Side-chain replacements in a minibinder against a DUF2470 domain

The target is a DUF2470 domain-containing protein from Planctomycetales.

Target sequence: MDFHFKPLGKTCAATGRPLVPGSWCHCVVVERQGQQLRLDYAADAWQGPPDDAIGHWRVRVPLSKNPLAARVDPDALMRYFEQLSEEASPNQESQRYVSALLLLKLKRLRLDDVRTDDDGSVLLLEGLHGEGVFEVRNLDLPDADAAELQRQLKTQLAAEWS

Starting minibinder, the first template: MKKLEKVLEELRKNPEKEIDITEYIEEYKDDYEKREEFLYKMIELYRENRFKSPRNLIFDINGEDYELRLYPPKRRRQ

Predicted complex (target, then binder):
Amino acid sequence: MDFHFKPLGKTCAATGRPLVPGSWCHCVVVERQGQQLRLDYAADAWQGPPDDAIGHWRVRVPLSKNPLAARVDPDALMRYFEQLSEEASPNQESQRYVSALLLLKLKRLRLDDVRTDDDGSVLLLEGLHGEGVFEVRNLDLPDADAAELQRQLKTQLAAEWS
Amino acid sequence: MKKLEKVLEELRKNPEKEIDITEYIEEYKDDYEKREEFLYKMIELYRENRFKSPRNLIFDINGEDYELRLYPPKRRRQ
């Protein structure tokens, strides 16, 4: 009998409510009538594994597996990007760079040109809703640093106005 | 797979212990789907290997503690 991998579901198997991004979730594989089923339970609805469980583990519900519940609004991200240009902090320059990369992926900014100066390269990005051109220094971040900043940004946007 | 076989060997060698599998899952620390595929394969493999009682595997991802509880097959094929 071959197991068929099933991804995390969108709703709690006990209540039918959406699983909340960032929360703990209990995941169970059961065998019923010769079939493997995956059941995902919100932590507050968990009452222990079913009698027919064959595996059980816990996960954090991803913030952006499919970001419909924590959807990034391109216009809100654009305003955040513009706001970062007004602050003189090295940490915020990195967040501005990562925001620009996400806006490129979302097709909210377009790469017009790359220029070279004494400190490296600078990206010339055009706002597609008439915002004009923005200069963003290419920071060439290590993968680990870029991943951390992306995670922080996604967490902040998922919180939406804390 | 070679990592899965090593985990089974540790489960047999240490029958009453939780087995720390952090080193085997480290390469998947940023790949949620690959981590879950590994857990599914462990569930399947555990059932195929005649264990008699539930066991726990534990692991750490970025400072958070996780566990997988594995269950033996039920004796329902009488």

All structures and binding effects here are computed predictions, not experimental measurements.

1. What does E36W/R69K do? The modelled interface deteriorates sharply. In the template, helix residue Glu36 forms a salt bridge with target Arg38, hydrogen-bonds to target Trp57 and lies against target Phe5, while strand residue Arg69 pairs its backbone with target His56. The mutant cannot be placed reliably. Tryptophan removes the charge facing Arg38, the likelier cause, since lysine retains the same backbone groups.

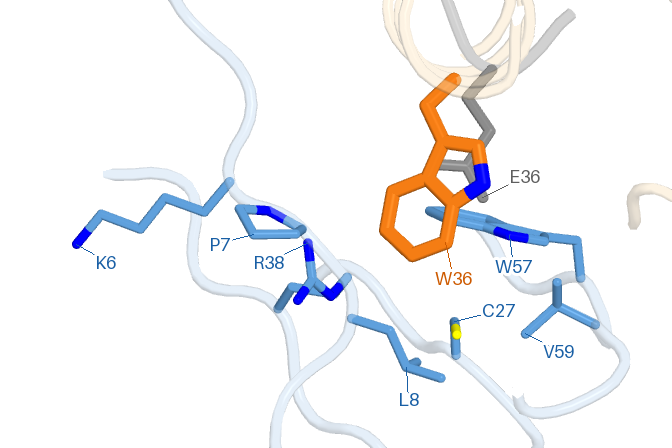
E36W near target Arg38 and Trp57, with the old side chain gray, the new one orange and target residues blue. Here and below, any dashes link polar atoms that lie close in one sampled model; only those that persist from model to model count as bonds in the text.

2. How does L39K/I43V/E67R/L70E fare? It is strongly disfavored by the calculation, which finds no dependable binding position. Binder Leu39 and Ile43 both rest on target Trp57, and Ile43 also reaches Phe3, Ile54 and Gly55; binder Glu67 and Leu70 only graze the target. Adding a charge and shortening a side chain at this hydrophobic patch could each be costly.

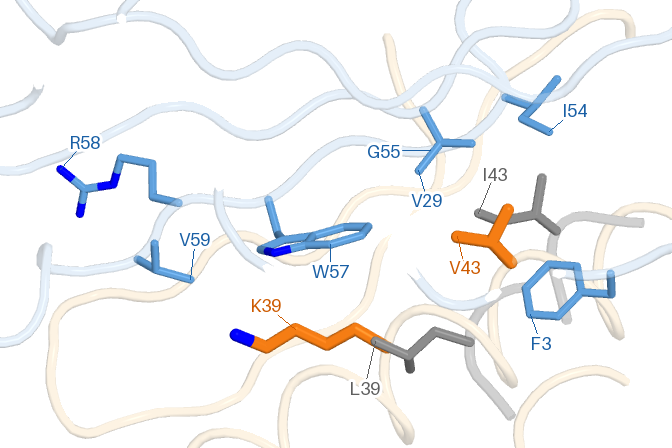
I43V and L39K with target Phe3, Ile54, Gly55 and Trp57.

3. What follows from E37W/E64W/L68V/Y71I? It is predicted to be very harmful, leaving the complex uncertain. In the template, Glu37 meets target Phe5, Glu64 bridges to target Arg60, Leu68 touches target Trp57, and Tyr71 covers target Pro49 and Ala53 to Gly55. Removing a charge pair while shrinking nonpolar strand residues may undermine that side of the interface.

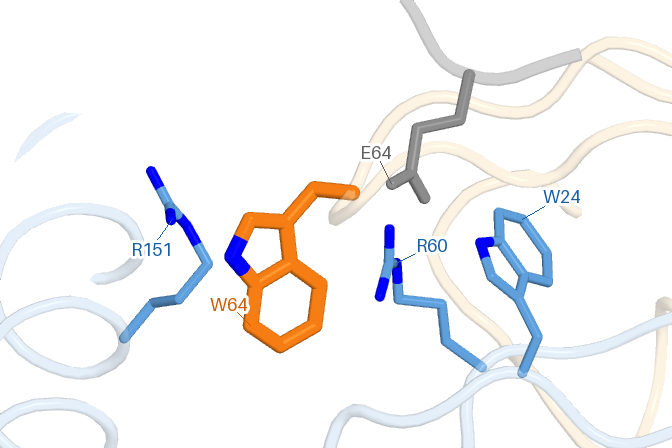
E64W overlaid on the template's pose, beside target Trp24 and Arg60.

4. What is the effect of E36F/E44N? The modelled interface deteriorates. Binder Phe36 still contacts target Phe5, Arg38 and Trp57, but cannot make glutamate's salt bridge or hydrogen bond. Further along the helix, Asn44 trades contact with target Phe3 for a hydrogen bond to target Gln36, and binder Tyr40 loses its bond to the target's Lys6 backbone. Nonpolar contact alone seems a poor substitute for Glu36, although the replacements are not tested separately.

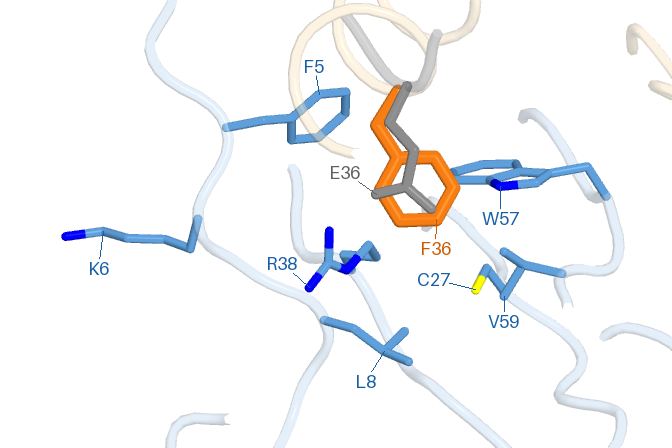
E36F among target Phe5, Arg38 and Trp57.

5. How does the binder respond to I43Y/E44H? The calculation strongly disfavors it and settles on no credible arrangement. The template's Ile43 fits among target Phe3, Ile54, Gly55 and Trp57, with Glu44 also against Phe3. Tyrosine may be too bulky for that space, though histidine could contribute.

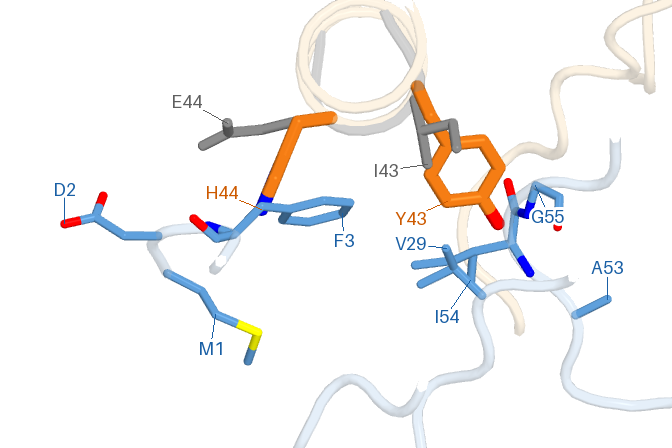
I43Y and E44H overlaid on the template's pose, near target Phe3, Ile54 and Gly55.

6. What happens with Y66W/L68E? The modelled interface deteriorates greatly, and the binder's position becomes uncertain. On the template's strand, Tyr66 leans on target Trp24 and Leu68 on target Trp57. Glutamate would put a charge against an aromatic face, a plausible penalty, and the larger ring at 66 may also fit poorly.

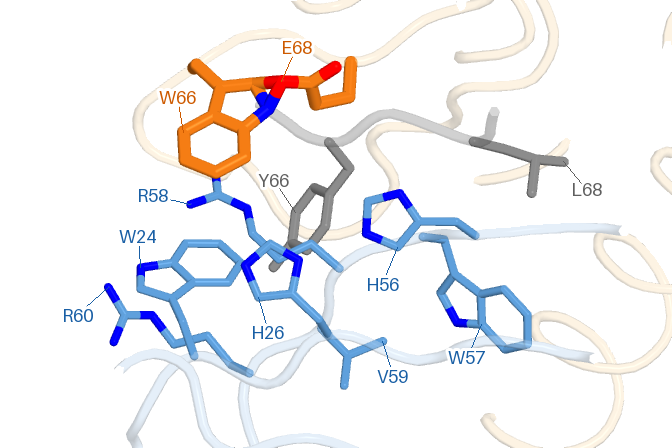
Y66W and L68E overlaid on the template's pose, with target Trp24 and Trp57.

7. What comes of K41F/R69N? The modelled interface improves, and this mutant becomes the template. Binder Asn69 keeps the backbone pairing with target His56 and adds a hydrogen bond to it, which may suit a short amide. Helix residue Phe41 brushes target Phe3, where lysine had no steady partner. Either could account for the gain, which comes despite binder Lys74 losing its bond to the target's Asp51 backbone.

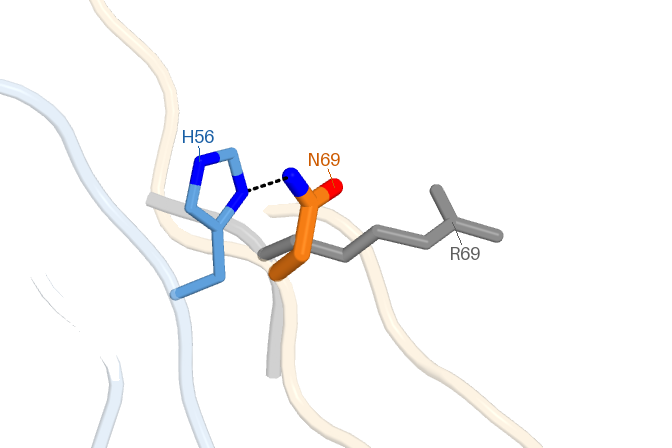
R69N beside target His56.

8. How is D30N/Y32V judged? It is predicted to be very harmful. Binder loop position 30 has no steady target contact before or after. Binder Tyr32 rests on target Pro62, which valine fails to reach, and the salt bridge from binder Glu64 to target Arg60 also disappears. A large ring at 32 may help seat this end of the helix.

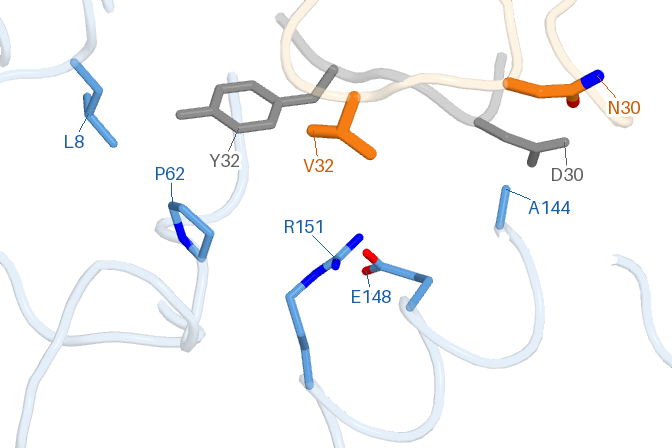
Y32V and D30N with target Leu8 and Pro62.

9. Where does Y32R/E36I/L68F/K74R lead? It is heavily disfavored by the calculation, with no trustworthy complex to inspect. The replacements remove the ring against target Pro62 and the acid facing target Arg38, enlarge the residue against target Trp57, and alter the salt-bridge partner of target Asp51. Earlier mutants make the first two plausible culprits, without isolating either.

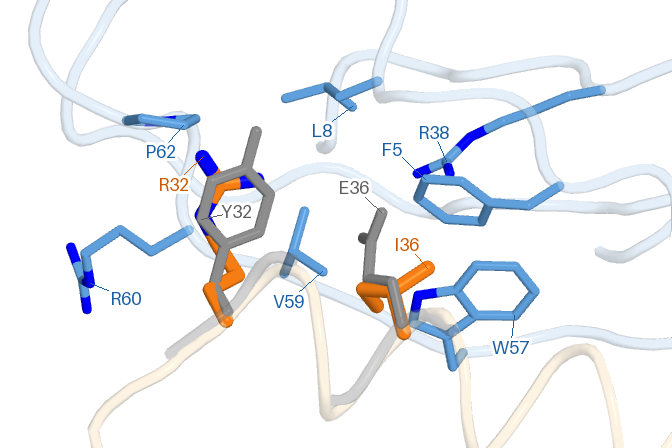
E36I and Y32R overlaid on the template's pose, near target Arg38, Trp57 and Pro62.

10. What does E44Y/R76L bring? It is favored by the calculation and becomes the template. Binder Tyr44 contacts target Phe3 as glutamate did, perhaps offering it a better aromatic surface. Loop position 76 has no steady target partner in either form, but neighboring Arg77 gains hydrogen bonds to the backbone of target Asp51 and Ala53. The benefit could come from the helix or the tail.

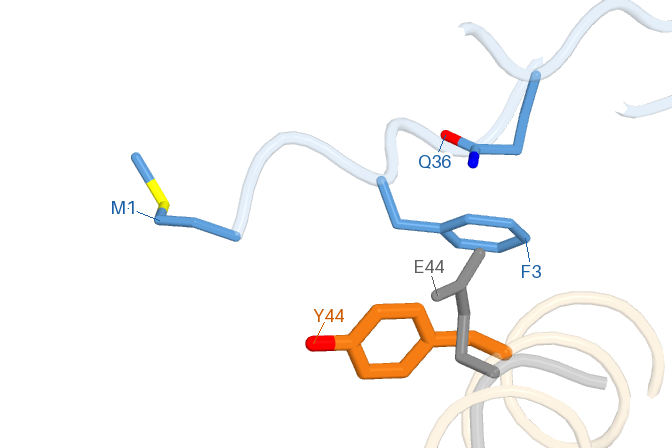
E44Y with target Met1, Phe3 and Gln36.

11. How does Y32F/Y40Q turn out? The modelled interface deteriorates markedly. Binder Phe32 keeps tyrosine's contacts with target Leu8, Val59 and Pro62. Binder Gln40 gives up target His4 and Val29 but gains Trp57 and a hydrogen bond to the Lys6 backbone. Binder Lys74 loses its salt bridge to target Asp51, and binder Asp65 its backbone bond to target Arg58. The local contacts do not explain so large a drop.

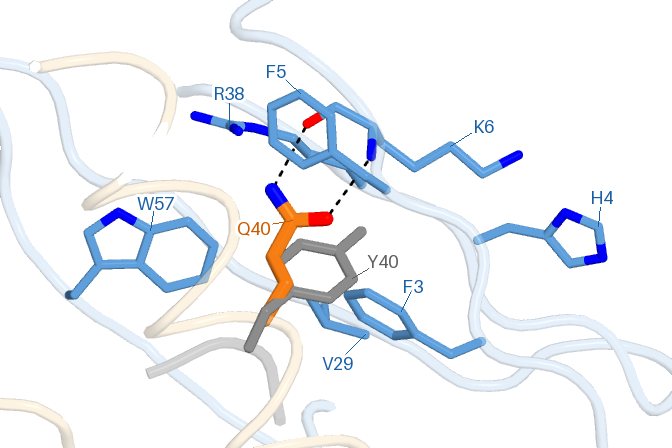
Y40Q among target Phe3, Phe5, Lys6 and Trp57.

12. What about Y40Q/Y44E? It is predicted to be helpful and is carried forward. Binder Gln40 again bonds to the target's Lys6 backbone while touching Phe3, Phe5 and Trp57. The restored Glu44 contacts target Met1 and Phe3 and hydrogen-bonds to target Gln36, although binder Arg47 loses its salt bridge to target Glu31. Glutamine's effect at 40 appears to depend on the surrounding sequence.

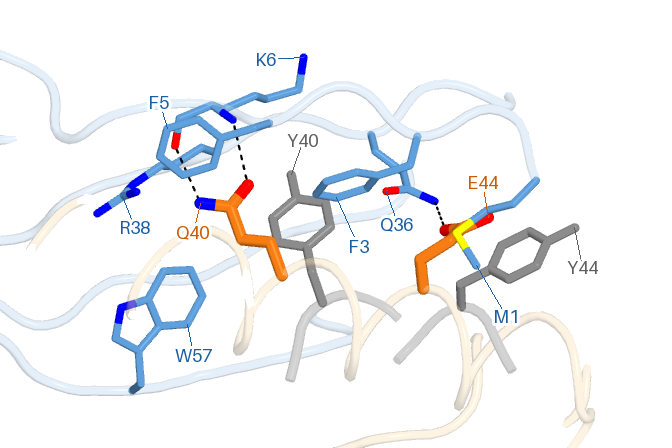
Y40Q and Y44E with target Met1, Phe3, Lys6 and Gln36.

13. What results from Y32F/E33D/E44Y/D65R? The modelled interface improves, giving a new template. Binder Phe32 preserves the ring contacts, and Asp33 only skims target Phe5, as glutamate did. Binder Tyr44 lies along target Met1 to Phe3 and bonds to the Met1 backbone. Binder Arg47 regains its bridge to target Glu31, while Arg65 loses the backbone bond to target Arg58. This sequence differs from mutant 11 only by E33D/D65R, so that pair accounts for the difference between them, though its slight contacts do not show why.

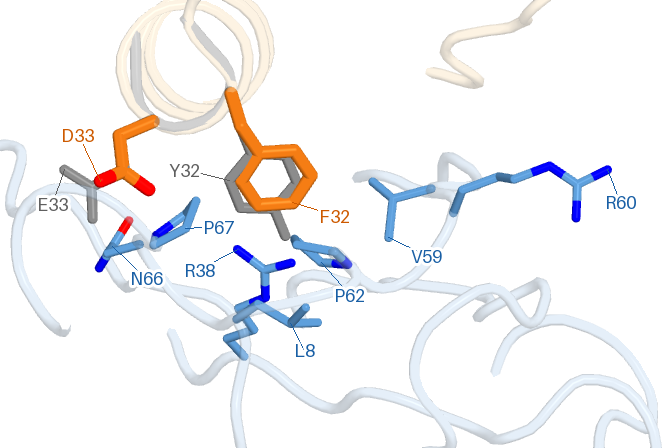
Y32F and E33D near target Leu8, Val59 and Pro62.

14. What does Q40L/Y71Q change? It is disfavored by the calculation. Binder Leu40 stays against target Phe5 and Trp57 but loses Phe3 and cannot bond to the Lys6 backbone through its side chain. Binder Gln71 keeps the backbone pairing with target Ile54, yet no longer covers Pro49, Ala53 or Gly55. Both the missing amide and the missing ring may matter.

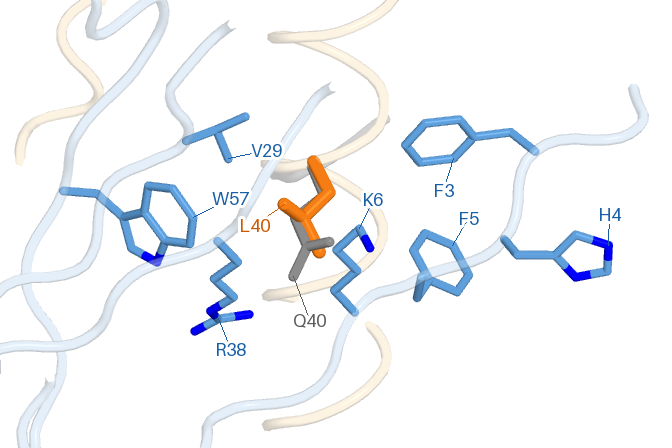
Q40L among target Phe3, Phe5, Lys6 and Trp57.

15. How does E36G/F41V/Y71G/R77T perform? It is predicted to be severely harmful, and no reliable placement emerges. The glycines strip away the side chains facing target Arg38 and Pro49, and may loosen the binder's helix and strand. The other replacements shorten residues that reach target Phe3 and the backbone of Asp51 and Ala53. The individual costs cannot be separated.

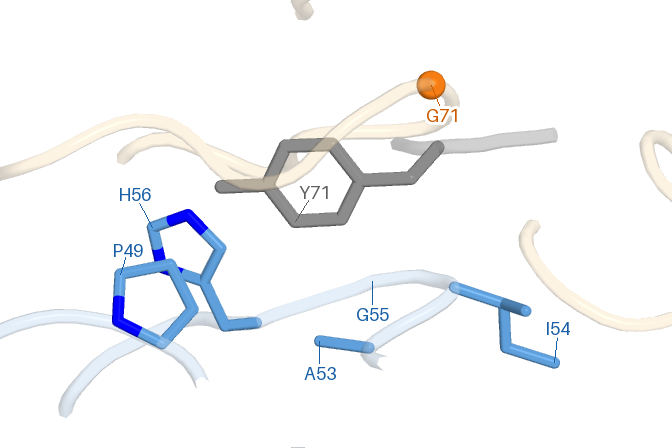
Y71G beside target Pro49, Ala53, Ile54 and Gly55.

16. What is the outcome of L39F/Y66V? The modelled interface deteriorates substantially. Binder Phe39 still meets target Trp57, but Val66 loses target Trp24 and merely grazes Arg58. The salt bridges from binder Glu64 to target Arg60 and binder Arg75 to target Glu31 also vanish. Losing tyrosine's fit against Trp24 is a plausible cause, though extra bulk at 39 may also shift the helix.

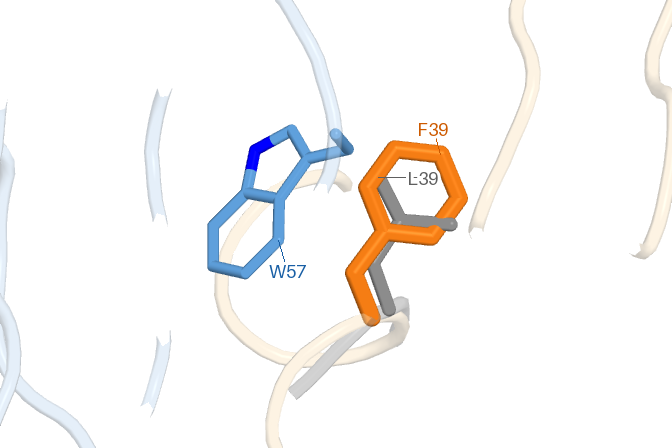
L39F beside target Trp57.

The best design overall is mutant 13, predicted to be far better than the start and modelled with a confident interface. It carries Y32F/E33D/Y40Q/K41F/E44Y/D65R/R69N/R76L.

Final sequence: MKKLEKVLEELRKNPEKEIDITEYIEEYKDDFDKREEFLQFMIYLYRENRFKSPRNLIFDINGERYELNLYPPKRLRQ

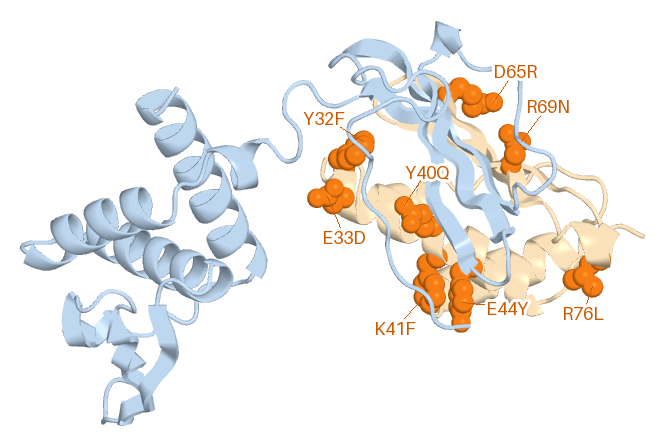
The final complex, with the target pale blue, the binder pale orange and side chains that differ from the start as orange spheres.

For this target, the predictions favor a helix and a strand that together cover Trp57 and its neighbors. On the binder's helix, they favor an aromatic ring at 32 against target Leu8, Val59 and Pro62, glutamate at 36 for target Arg38 and Trp57, and aliphatic Leu39 and Ile43 over Trp57. Binder Gln40, Phe41 and Tyr44 suit the target's N-terminal stretch around Phe3, with Gln40 bonding to the Lys6 backbone; this combination is favored when Asp33 and Arg65 accompany it.

On the binder's strand, the calculation favors Glu64 facing target Arg60, Tyr66 on Trp24, Leu68 on Trp57, and backbone pairing from Asn69 and Tyr71 to His56 and Ile54, with the Tyr71 ring reaching Pro49. Basic binder residues at 47, 74 and 75 complement target Glu31 and Asp51.

The predictions argue against removing the acid at 36, putting charges at 39 or 68, resizing Ile43, or giving up the rings at 32, 66 and 71. Because every mutant combines replacements, these preferences for individual positions remain inferences.